# Reading a Helical Interface: A Minibinder on a YokE-like PH Domain

Target, YokE-like PH domain-containing protein from Bacillaceae: MNEHFIAVKPFEHQIECFCPDGDHSDEIMIKYGDIIEVSKERKYVIDHGWYGLVIINNYYSFYMSLDSLNQYFKKGTILSRLDIELKVNYLNFRIDQSLDEGDEVSFNYHTKFLKRLTDLKVELDNYIHYIEENQLI

Starting binder, a 74-residue minibinder: GSDYEEKKQFKKVEELIEELRQLVFEYRFFGDDDSSPPSAFAAVKRIFKKMSDFSPSYRAAFIRFYRAILRALQ

Folding the sequences together gives this model.
Amino acid sequence: MNEHFIAVKPFEHQIECFCPDGDHSDEIMIKYGDIIEVSKERKYVIDHGWYGLVIINNYYSFYMSLDSLNQYFKKGTILSRLDIELKVNYLNFRIDQSLDEGDEVSFNYHTKFLKRLTDLKVELDNYIHYIEENQLI
Amino acid sequence: GSDYEEKKQFKKVEELIEELRQLVFEYRFFGDDDSSPPSAFAAVKRIFKKMSDFSPSYRAAFIRFYRAILRALQ
Repeated sequence: MNEHFIAVKPFEHQIECFCPDGDHSDEIMIKYGDIIEVSKERKYVIDHGWYGLVIINNYYSFYMSLDSLNQYFKKGTILSRLDIELKVNYLNFRIDQSLDEGDEVSFNYHTKFLKRLTDLKVELDNYIHYIEENQLI
Repeated sequence: GSDYEEKKQFKKVEELIEELRQLVFEYRFFGDDDSSPPSAFAAVKRIFKKMSDFSPSYRAAFIRFYRAILRALQ
């Protein structure tokens, strides 16, 4: 099964061309809420390393280096399904503690983030369900 | 006082969450393609042992993290 991420910060990614003339690089804007599916297809590029085929919003696909993917992941620019689940769990814990302590500032802060992540989780879960249902057909 | 110690525990939990997310990423994208995840499971178990040393108020968070990680490693 392919891995899925959702973008939580906008970024531009340069799509590398390894063409003989070297002038075919394109940029793609990845926006907040875009879903990035990483297939199991891999391509090794000499002097550049391993690339994975990524699909954006079930529409546009290109090869991205696994090192670039990892850097976007480390920065927190893209979140996996697991990341969202971990963050929701932590935010619920922080909210429960803020209620126990009467800490209104902490409650408001963490409730806002929980709302945002919950909306993203719904989008990502719906996308994955749609993809799995259509691939089973 | 207790506010400082509580903030210190939260910071440590956040660091463990970051370590867990990176470990799963490395397993999924750079790990062996066959069924050979023993170092990943051992690393996860070590991290969860540290989290269980926290106050009982972290128990629900601990269980949910563990379940999430187990699903990710399947």

Every structure and every binding outcome described here was computed; none was measured.

The modelled site was largely helical. Its centre was a greasy strip formed by the target's Leu82, Leu86, Tyr90 and Phe93, bordered by polar and charged residues: Asp83, Glu85, Asn89, Arg94, Gln97 and Glu101. Further along lay Leu66, Leu69, Asn70 and Phe73, then the strand residues Glu3, Phe5 and Val38.

Two binder helices covered this surface. From the first, Phe10 lay against target Phe93, Arg94 and Gln97, Val13 against Tyr90, and Ile17 against Leu86 and Tyr90. Glu14 and Arg21 formed salt bridges with target Arg94 and Asp83, while Phe25, Phe29 and Phe30 filled the far end, beside Arg28 and its salt bridge to Glu3. The third helix contributed Tyr58, Ala61, Arg64, Phe65, Ile69 and Ala72. Each variant below was compared with the incumbent, meaning the best design so far.

## 1. Isoleucine 69 to tryptophan

This replacement fell on the binder's third helix. Model output for isoleucine 69 to tryptophan: impaired binding to the target. The starting design therefore remained the incumbent. Ile69 had rested against target Leu82, a compact contact between two aliphatic side chains. The model gave no dependable placement for Trp69. Its much greater bulk probably suited this spot poorly.

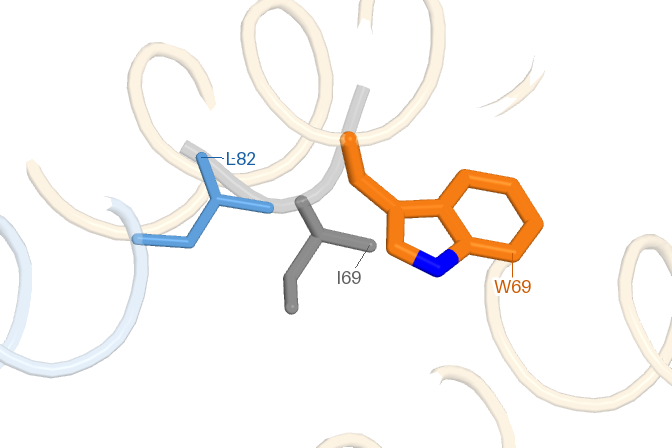
Binder isoleucine 69 to tryptophan beside target Leu82, with the old side chain gray, the new one orange and the target blue. Here and below, any dashes link polar atoms that lie close in one sampled model; the discussion ignores those that don't recur across predictions.

## 2. Glutamate 14 to aspartate, valine 24 to leucine, serine 57 to methionine

Two of these replacements lay on helix 1 and the third on helix 3. With all three, the binder was predicted to bind the target less tightly, and none was kept. Glu14 had hydrogen-bonded to target Tyr90 and paired with Arg94, Val24 had packed against Leu82, and Ser57 had only grazed Phe93 and Gln97. None of the new side chains settled reliably in the model. Aspartate keeps the negative charge but is shorter, which may have weakened the reach to Arg94; the trio cannot show whether that mattered most.

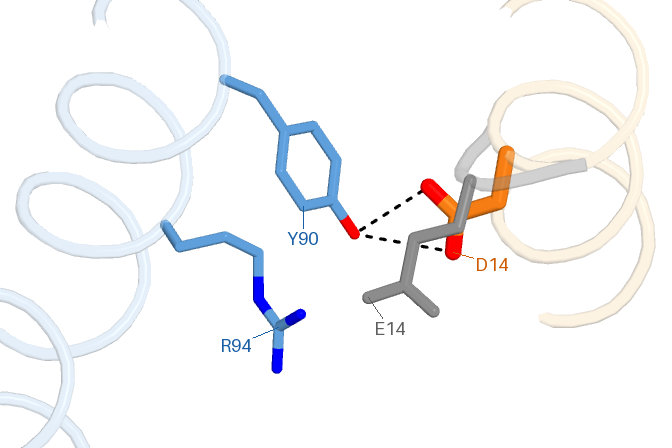
Binder glutamate 14 to aspartate, shown with target Tyr90 and Arg94.

## 3. Arginine 28 to tyrosine, alanine 60 to methionine, alanine 61 to serine

Here one replacement sat near the end of helix 1 and two on helix 3. The binder carrying them was a weaker predicted hit than the incumbent, which stayed unchanged. Arg28 had formed a salt bridge with target Glu3, and Ala61 had packed on Phe93; Ala60 had no steady contact with the target. The model was unsure where all three new residues belonged. Tyrosine lacks arginine's positive charge, so a lost attraction to Glu3 is a plausible contributor, though the other two changes could also have counted.

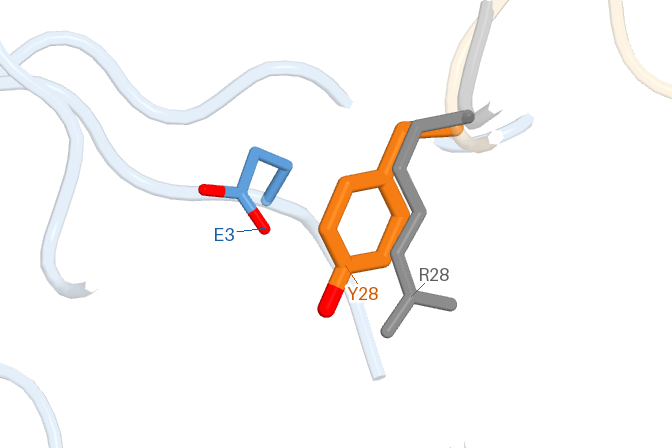
Binder arginine 28 to tyrosine, shown with target Glu3.

## 4. Phenylalanine 30 to methionine

This variant changed a single residue at the far end of helix 1. The model suggested that phenylalanine 30 to methionine left affinity for the target lower than before, so Phe30 was retained. Its aromatic ring had packed on target Leu66 and Asn70. Methionine is also hydrophobic, but no trustworthy position emerged for it. The likely inference is that this pocket favoured a broad, rigid ring over a flexible chain.

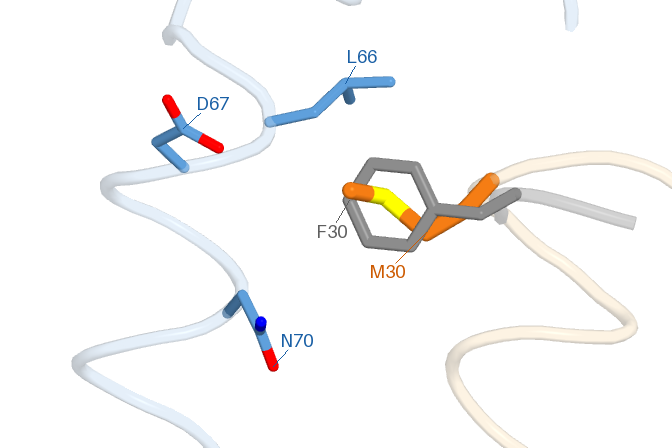
Binder phenylalanine 30 to methionine, shown with target Leu66, Asp67 and Asn70.

## 5. Arginine 64 to methionine

Position 64 lies on helix 3, facing the target's Asn89. Entry note: the arginine 64 to methionine variant was predicted to bind the target about as tightly as the incumbent, and it was not carried forward. Arg64 had hydrogen-bonded to Asn89; Met64 gave up that bond and packed against the same residue instead. The exchange of a polar contact for a packing one appears to have been roughly even.

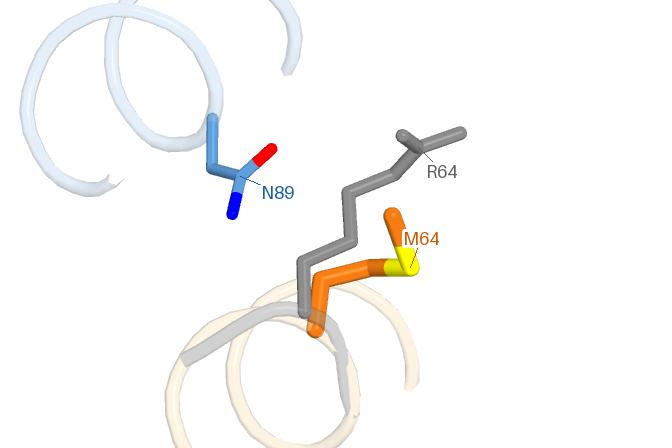
Binder arginine 64 to methionine, shown with target Asn89.

## 6. Serine 57 to glycine

Serine 57 stood near the start of helix 3, at the edge of the interface. With it replaced by glycine, binding to the target would probably have been untouched, and the incumbent kept its serine. Ser57 had only skimmed target Phe93 and Gln97, and Gly57 still skimmed Phe93. With so little contact at the outset, there was probably little to lose by removing the side chain.

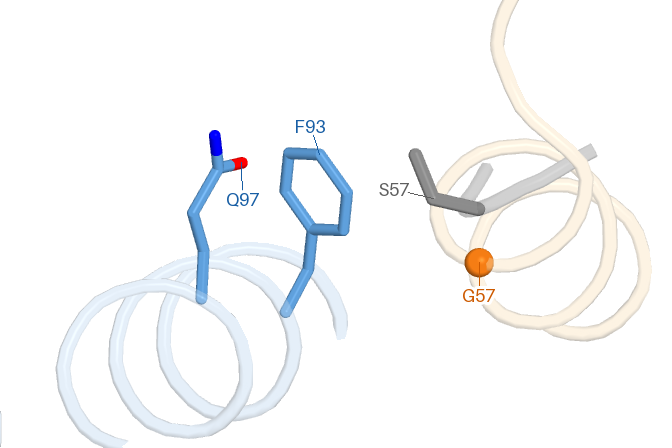
Binder serine 57 to glycine, shown with target Phe93 and Gln97.

## 7. Glutamate 14 to tryptophan, arginine 28 to tyrosine, arginine 64 to histidine

Three charged or polar contacts were altered together. Model output for this combination: impaired binding to the target. All three replacements were dropped. In the incumbent, Glu14 bonded to target Tyr90 and paired with Arg94, Arg28 paired with Glu3, and Arg64 bonded to Asn89. None of the substitutes found a reliable position. Tryptophan and tyrosine cannot supply the charges that had faced Arg94 and Glu3, which may explain part of the decline, but the variant does not divide the blame.

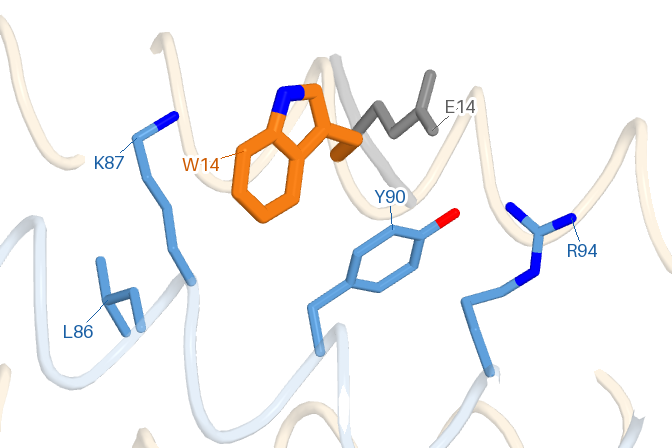
Binder glutamate 14 to tryptophan, with the variant laid onto the earlier design's pose, near target Leu86, Lys87, Tyr90 and Arg94.

## 8. Valine 13 to threonine

This was a near match in size, made in the middle of the helix 1 contact face. With valine 13 to threonine, the binder appeared in the model to bind the target less tightly, and valine stayed. Val13 had packed against target Tyr90, whereas the placement of Thr13 was uncertain. Since the two side chains are so similar in size, the added polarity of threonine is the likelier reason for the drop.

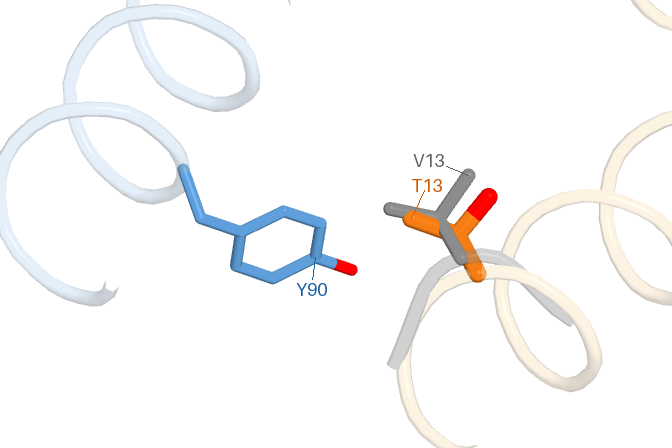
Binder valine 13 to threonine, shown with target Tyr90.

## 9. Alanine 68 to leucine

Alanine 68 sat on helix 3 above the target's central strip. The binder with leucine here was a far stronger predicted hit than the incumbent, and it became the new incumbent. Ala68 had made only slight contact with target Leu82, Glu85 and Leu86. Leu68 packed properly on Glu85 and Leu86. A larger hydrophobic side chain probably covered greasy surface that alanine was too small to fill.

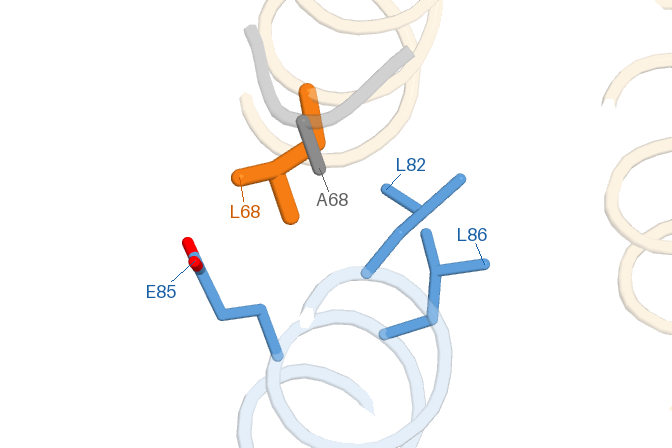
Binder alanine 68 to leucine, shown with target Leu82, Glu85 and Leu86.

## 10. Tyrosine 58 to histidine

This replacement, made with Leu68 in place, lay near the start of helix 3. The model suggested that tyrosine 58 to histidine left affinity for the target far lower than before, so Tyr58 remained. Yet His58 still packed on target Phe93, as the tyrosine had, and added a hydrogen bond to Gln97. The contacts therefore do not explain the result. It is a useful caution that an extra hydrogen bond need not mean a better predicted binder.

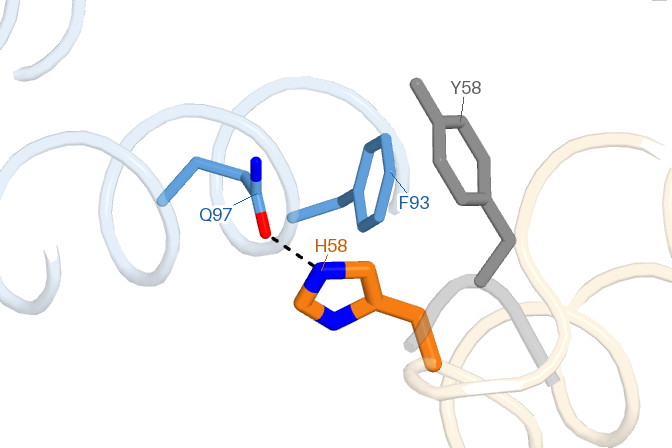
Binder tyrosine 58 to histidine, shown with target Phe93 and Gln97.

## 11. Phenylalanine 10 to asparagine

Here a large aromatic residue near the start of helix 1 gave way to a small polar one. Entry note: the phenylalanine 10 to asparagine variant was predicted to bind the target far more tightly than the incumbent, and Asn10 was carried forward with Leu68. Phe10 had packed on target Phe93 and Arg94. Asn10 kept contact with Arg94, hydrogen-bonded to Gln97, and made a further hydrogen bond to Tyr90 through its backbone. Nearby, binder Glu6 now packed on Gln97 and Tyr58 hydrogen-bonded to it. A polar side chain probably suited this polar edge better.

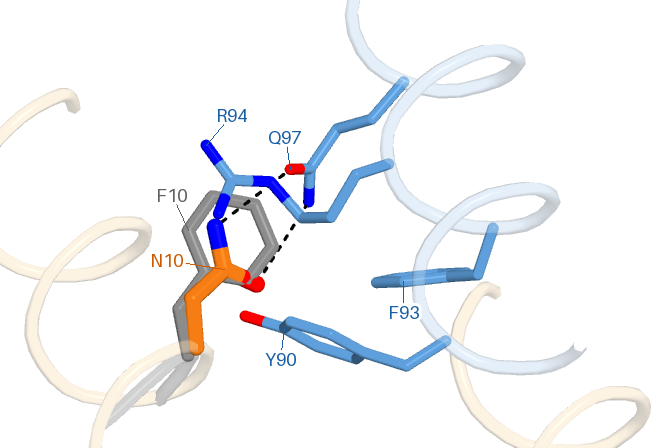
Binder phenylalanine 10 to asparagine, shown with target Tyr90, Phe93, Arg94 and Gln97.

## 12. Asparagine 10 to glutamine, arginine 21 to tyrosine, glutamine 22 to methionine

All three replacements fell on helix 1. If they were made together, binding to the target would probably be badly compromised; the incumbent stood. Asn10 had its bonds to target Tyr90 and Gln97, Arg21 had a salt bridge to Asp83 and a hydrogen bond to the backbone of Phe73, and Gln22 had a hydrogen bond to Asn70. No new side chain was placed with confidence. Loss of arginine's charge opposite Asp83 is a reasonable suspect, but the three effects remain entangled.

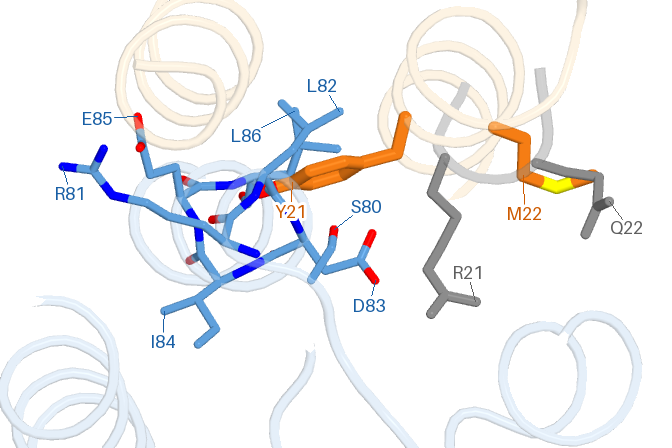
Binder arginine 21 to tyrosine and glutamine 22 to methionine, with the variant laid onto the earlier design's pose, near target residues Ser80 to Leu86.

## 13. Arginine 28 to methionine, phenylalanine 29 to histidine, arginine 71 to glutamine

Two neighbours on helix 1 were changed along with one residue on helix 3. Model output for the trio: severely impaired binding to the target. Nothing was carried forward. Met28 merely brushed target Glu3, where Arg28 had formed a salt bridge. His29 still met Glu3, Phe5 and Val38 but lost Phe29's packing on Leu69. Arg71 had scarcely touched Glu85, and Gln71 made no steady contact. The missing charge at 28 and the more polar ring at 29 may both have hurt.

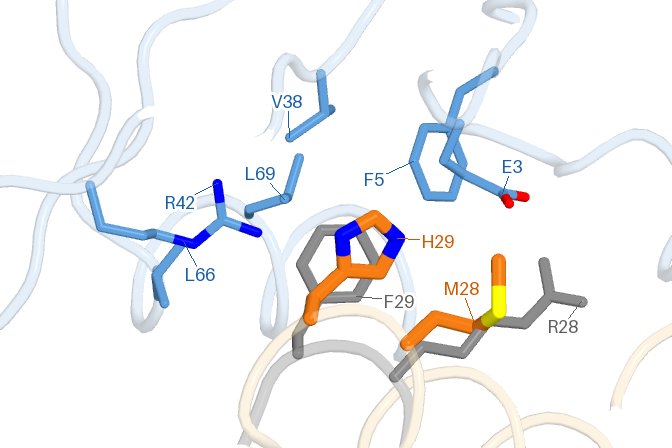
Binder arginine 28 to methionine and phenylalanine 29 to histidine, shown with target Glu3, Phe5, Val38, Arg42, Leu66 and Leu69.

## 14. Arginine 28 to lysine, methionine 51 to tyrosine, alanine 61 to leucine

These replacements touched helix 1, a loop and helix 3. With all three, the binder was predicted to bind the target more tightly, and the set joined Asn10 and Leu68 in a new incumbent. Lys28 preserved both the packing and the salt bridge to target Glu3. Residue 51 had no steady target contact before or after. Leu61 packed on Asn89, Tyr90 and Phe93, where Ala61 had packed only on Phe93 and made a backbone hydrogen bond to Asn89. Elsewhere, Glu6 lost a hydrogen bond to Gln97, and Phe65 its packing on Asn89 and Tyr90. Leucine's broader hydrophobic cover may have outweighed these losses, though no variant tested it alone.

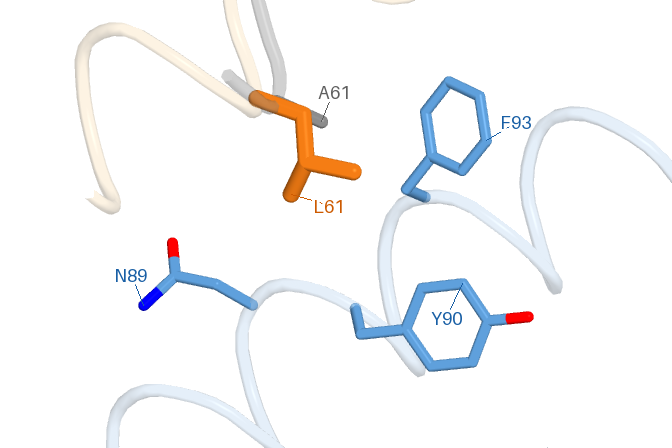
Binder alanine 61 to leucine, shown with target Asn89, Tyr90 and Phe93.

## 15. Arginine 64 to lysine

This variant returned to the helix 3 position opposite target Asn89. The binder with lysine 64 was a predicted hit comparable to the incumbent, which kept its arginine. Arg64 both hydrogen-bonded to Asn89 and packed on it; Lys64 retained only the packing. As with methionine earlier, the hydrogen bond seemed dispensable, probably because the packing contact could stand in for it.

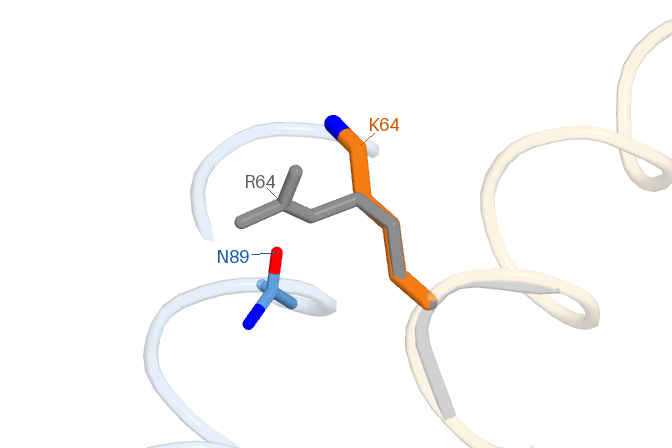
Binder arginine 64 to lysine, shown with target Asn89.

## 16. Arginine 71 to lysine

Arginine 71 lay towards the end of helix 3. The model suggested that arginine 71 to lysine left affinity for the target where it was, and the replacement was not adopted. Arg71 had only slight contact with target Glu85, and Lys71 had no steady contact at all. The positive charge was conserved, and so little contact was at stake that a negligible effect is unsurprising.

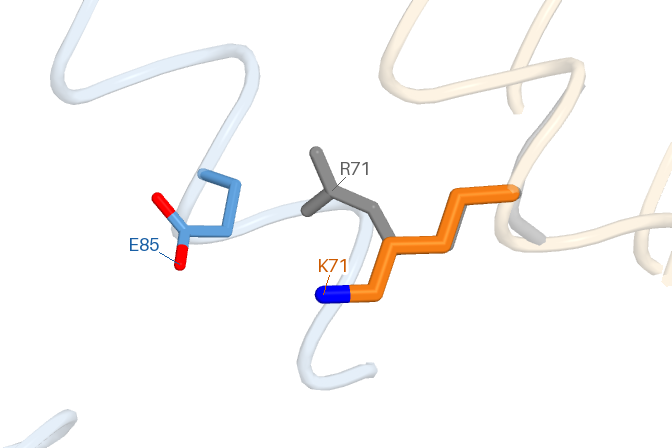
Binder arginine 71 to lysine, shown with target Glu85.

## 17. Serine 57 to glycine, in the newer incumbent

The earlier replacement was repeated in the changed surroundings. Entry note: the serine 57 to glycine variant was again predicted to bind the target about as tightly as the incumbent, and serine was kept. Both residues made only marginal contact with target Phe93. The side chain at this position probably contributed little in either setting.

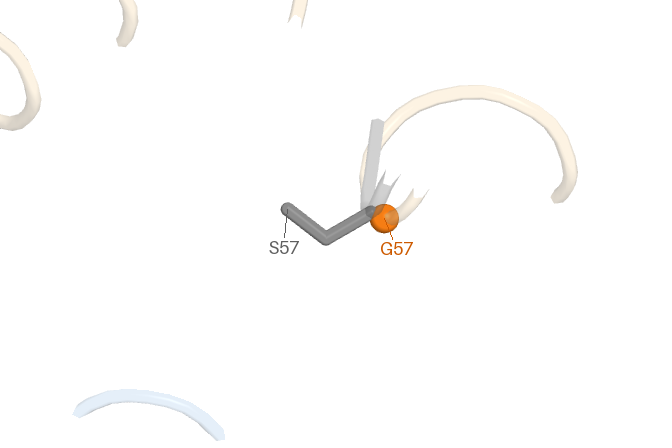
Binder serine 57 to glycine, with no target residue close enough to be drawn.

## The final design

The best design overall was the incumbent from variant 14, predicted to bind far better than the start. It carried Asn10, Lys28, Tyr51, Leu61 and Leu68.

Final binder: GSDYEEKKQNKKVEELIEELRQLVFEYKFFGDDDSSPPSAFAAVKRIFKKYSDFSPSYRALFIRFYRLILRALQ

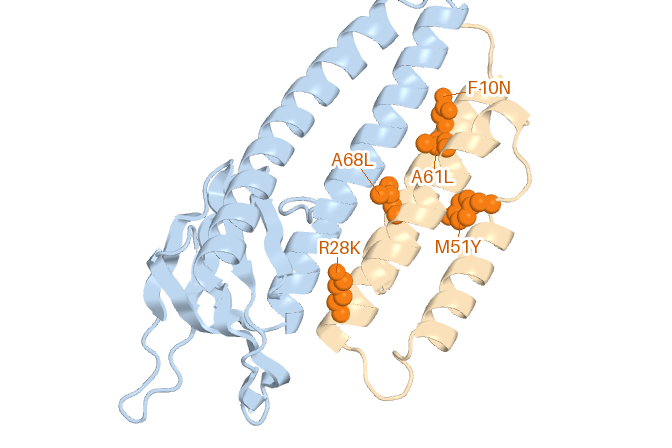
The whole final complex, with the target pale blue, the binder pale orange and the side chains that differ from the start shown as orange spheres.

## What this target wants from a binder

The predictions favor hydrophobic cover over the target's Leu82, Leu86, Tyr90 and Phe93. Leucine at binder position 68 has the clearest support, having been tested alone; leucine at 61 is promising but arrived with other changes. Valine at 13 and isoleucine at 69 are best kept, since a polar substitute at the first and a bulky one at the second both lowered predicted binding. Phenylalanine is favored at 30, beside target Leu66 and Asn70.

At the polar edge, asparagine at 10 suits Arg94 and Gln97 better than phenylalanine. Tyrosine at 58 should stay, even though its contacts do not reveal why histidine fared so badly. A positive charge at 28 is the sensible choice opposite Glu3: arginine and lysine both kept the salt bridge, while tyrosine and methionine appeared only in variants that declined. Glutamate at 14, facing Arg94, and arginine at 21, facing Asp83, merit the same care, although their replacements were never tested alone.

Positions 57, 64 and 71 look more tolerant: glycine at 57, methionine or lysine at 64, and lysine at 71 changed little. What the predictions advise against is removing charges that face opposite charges, putting polar groups against the greasy strip, and counting hydrogen bonds as proof of improvement.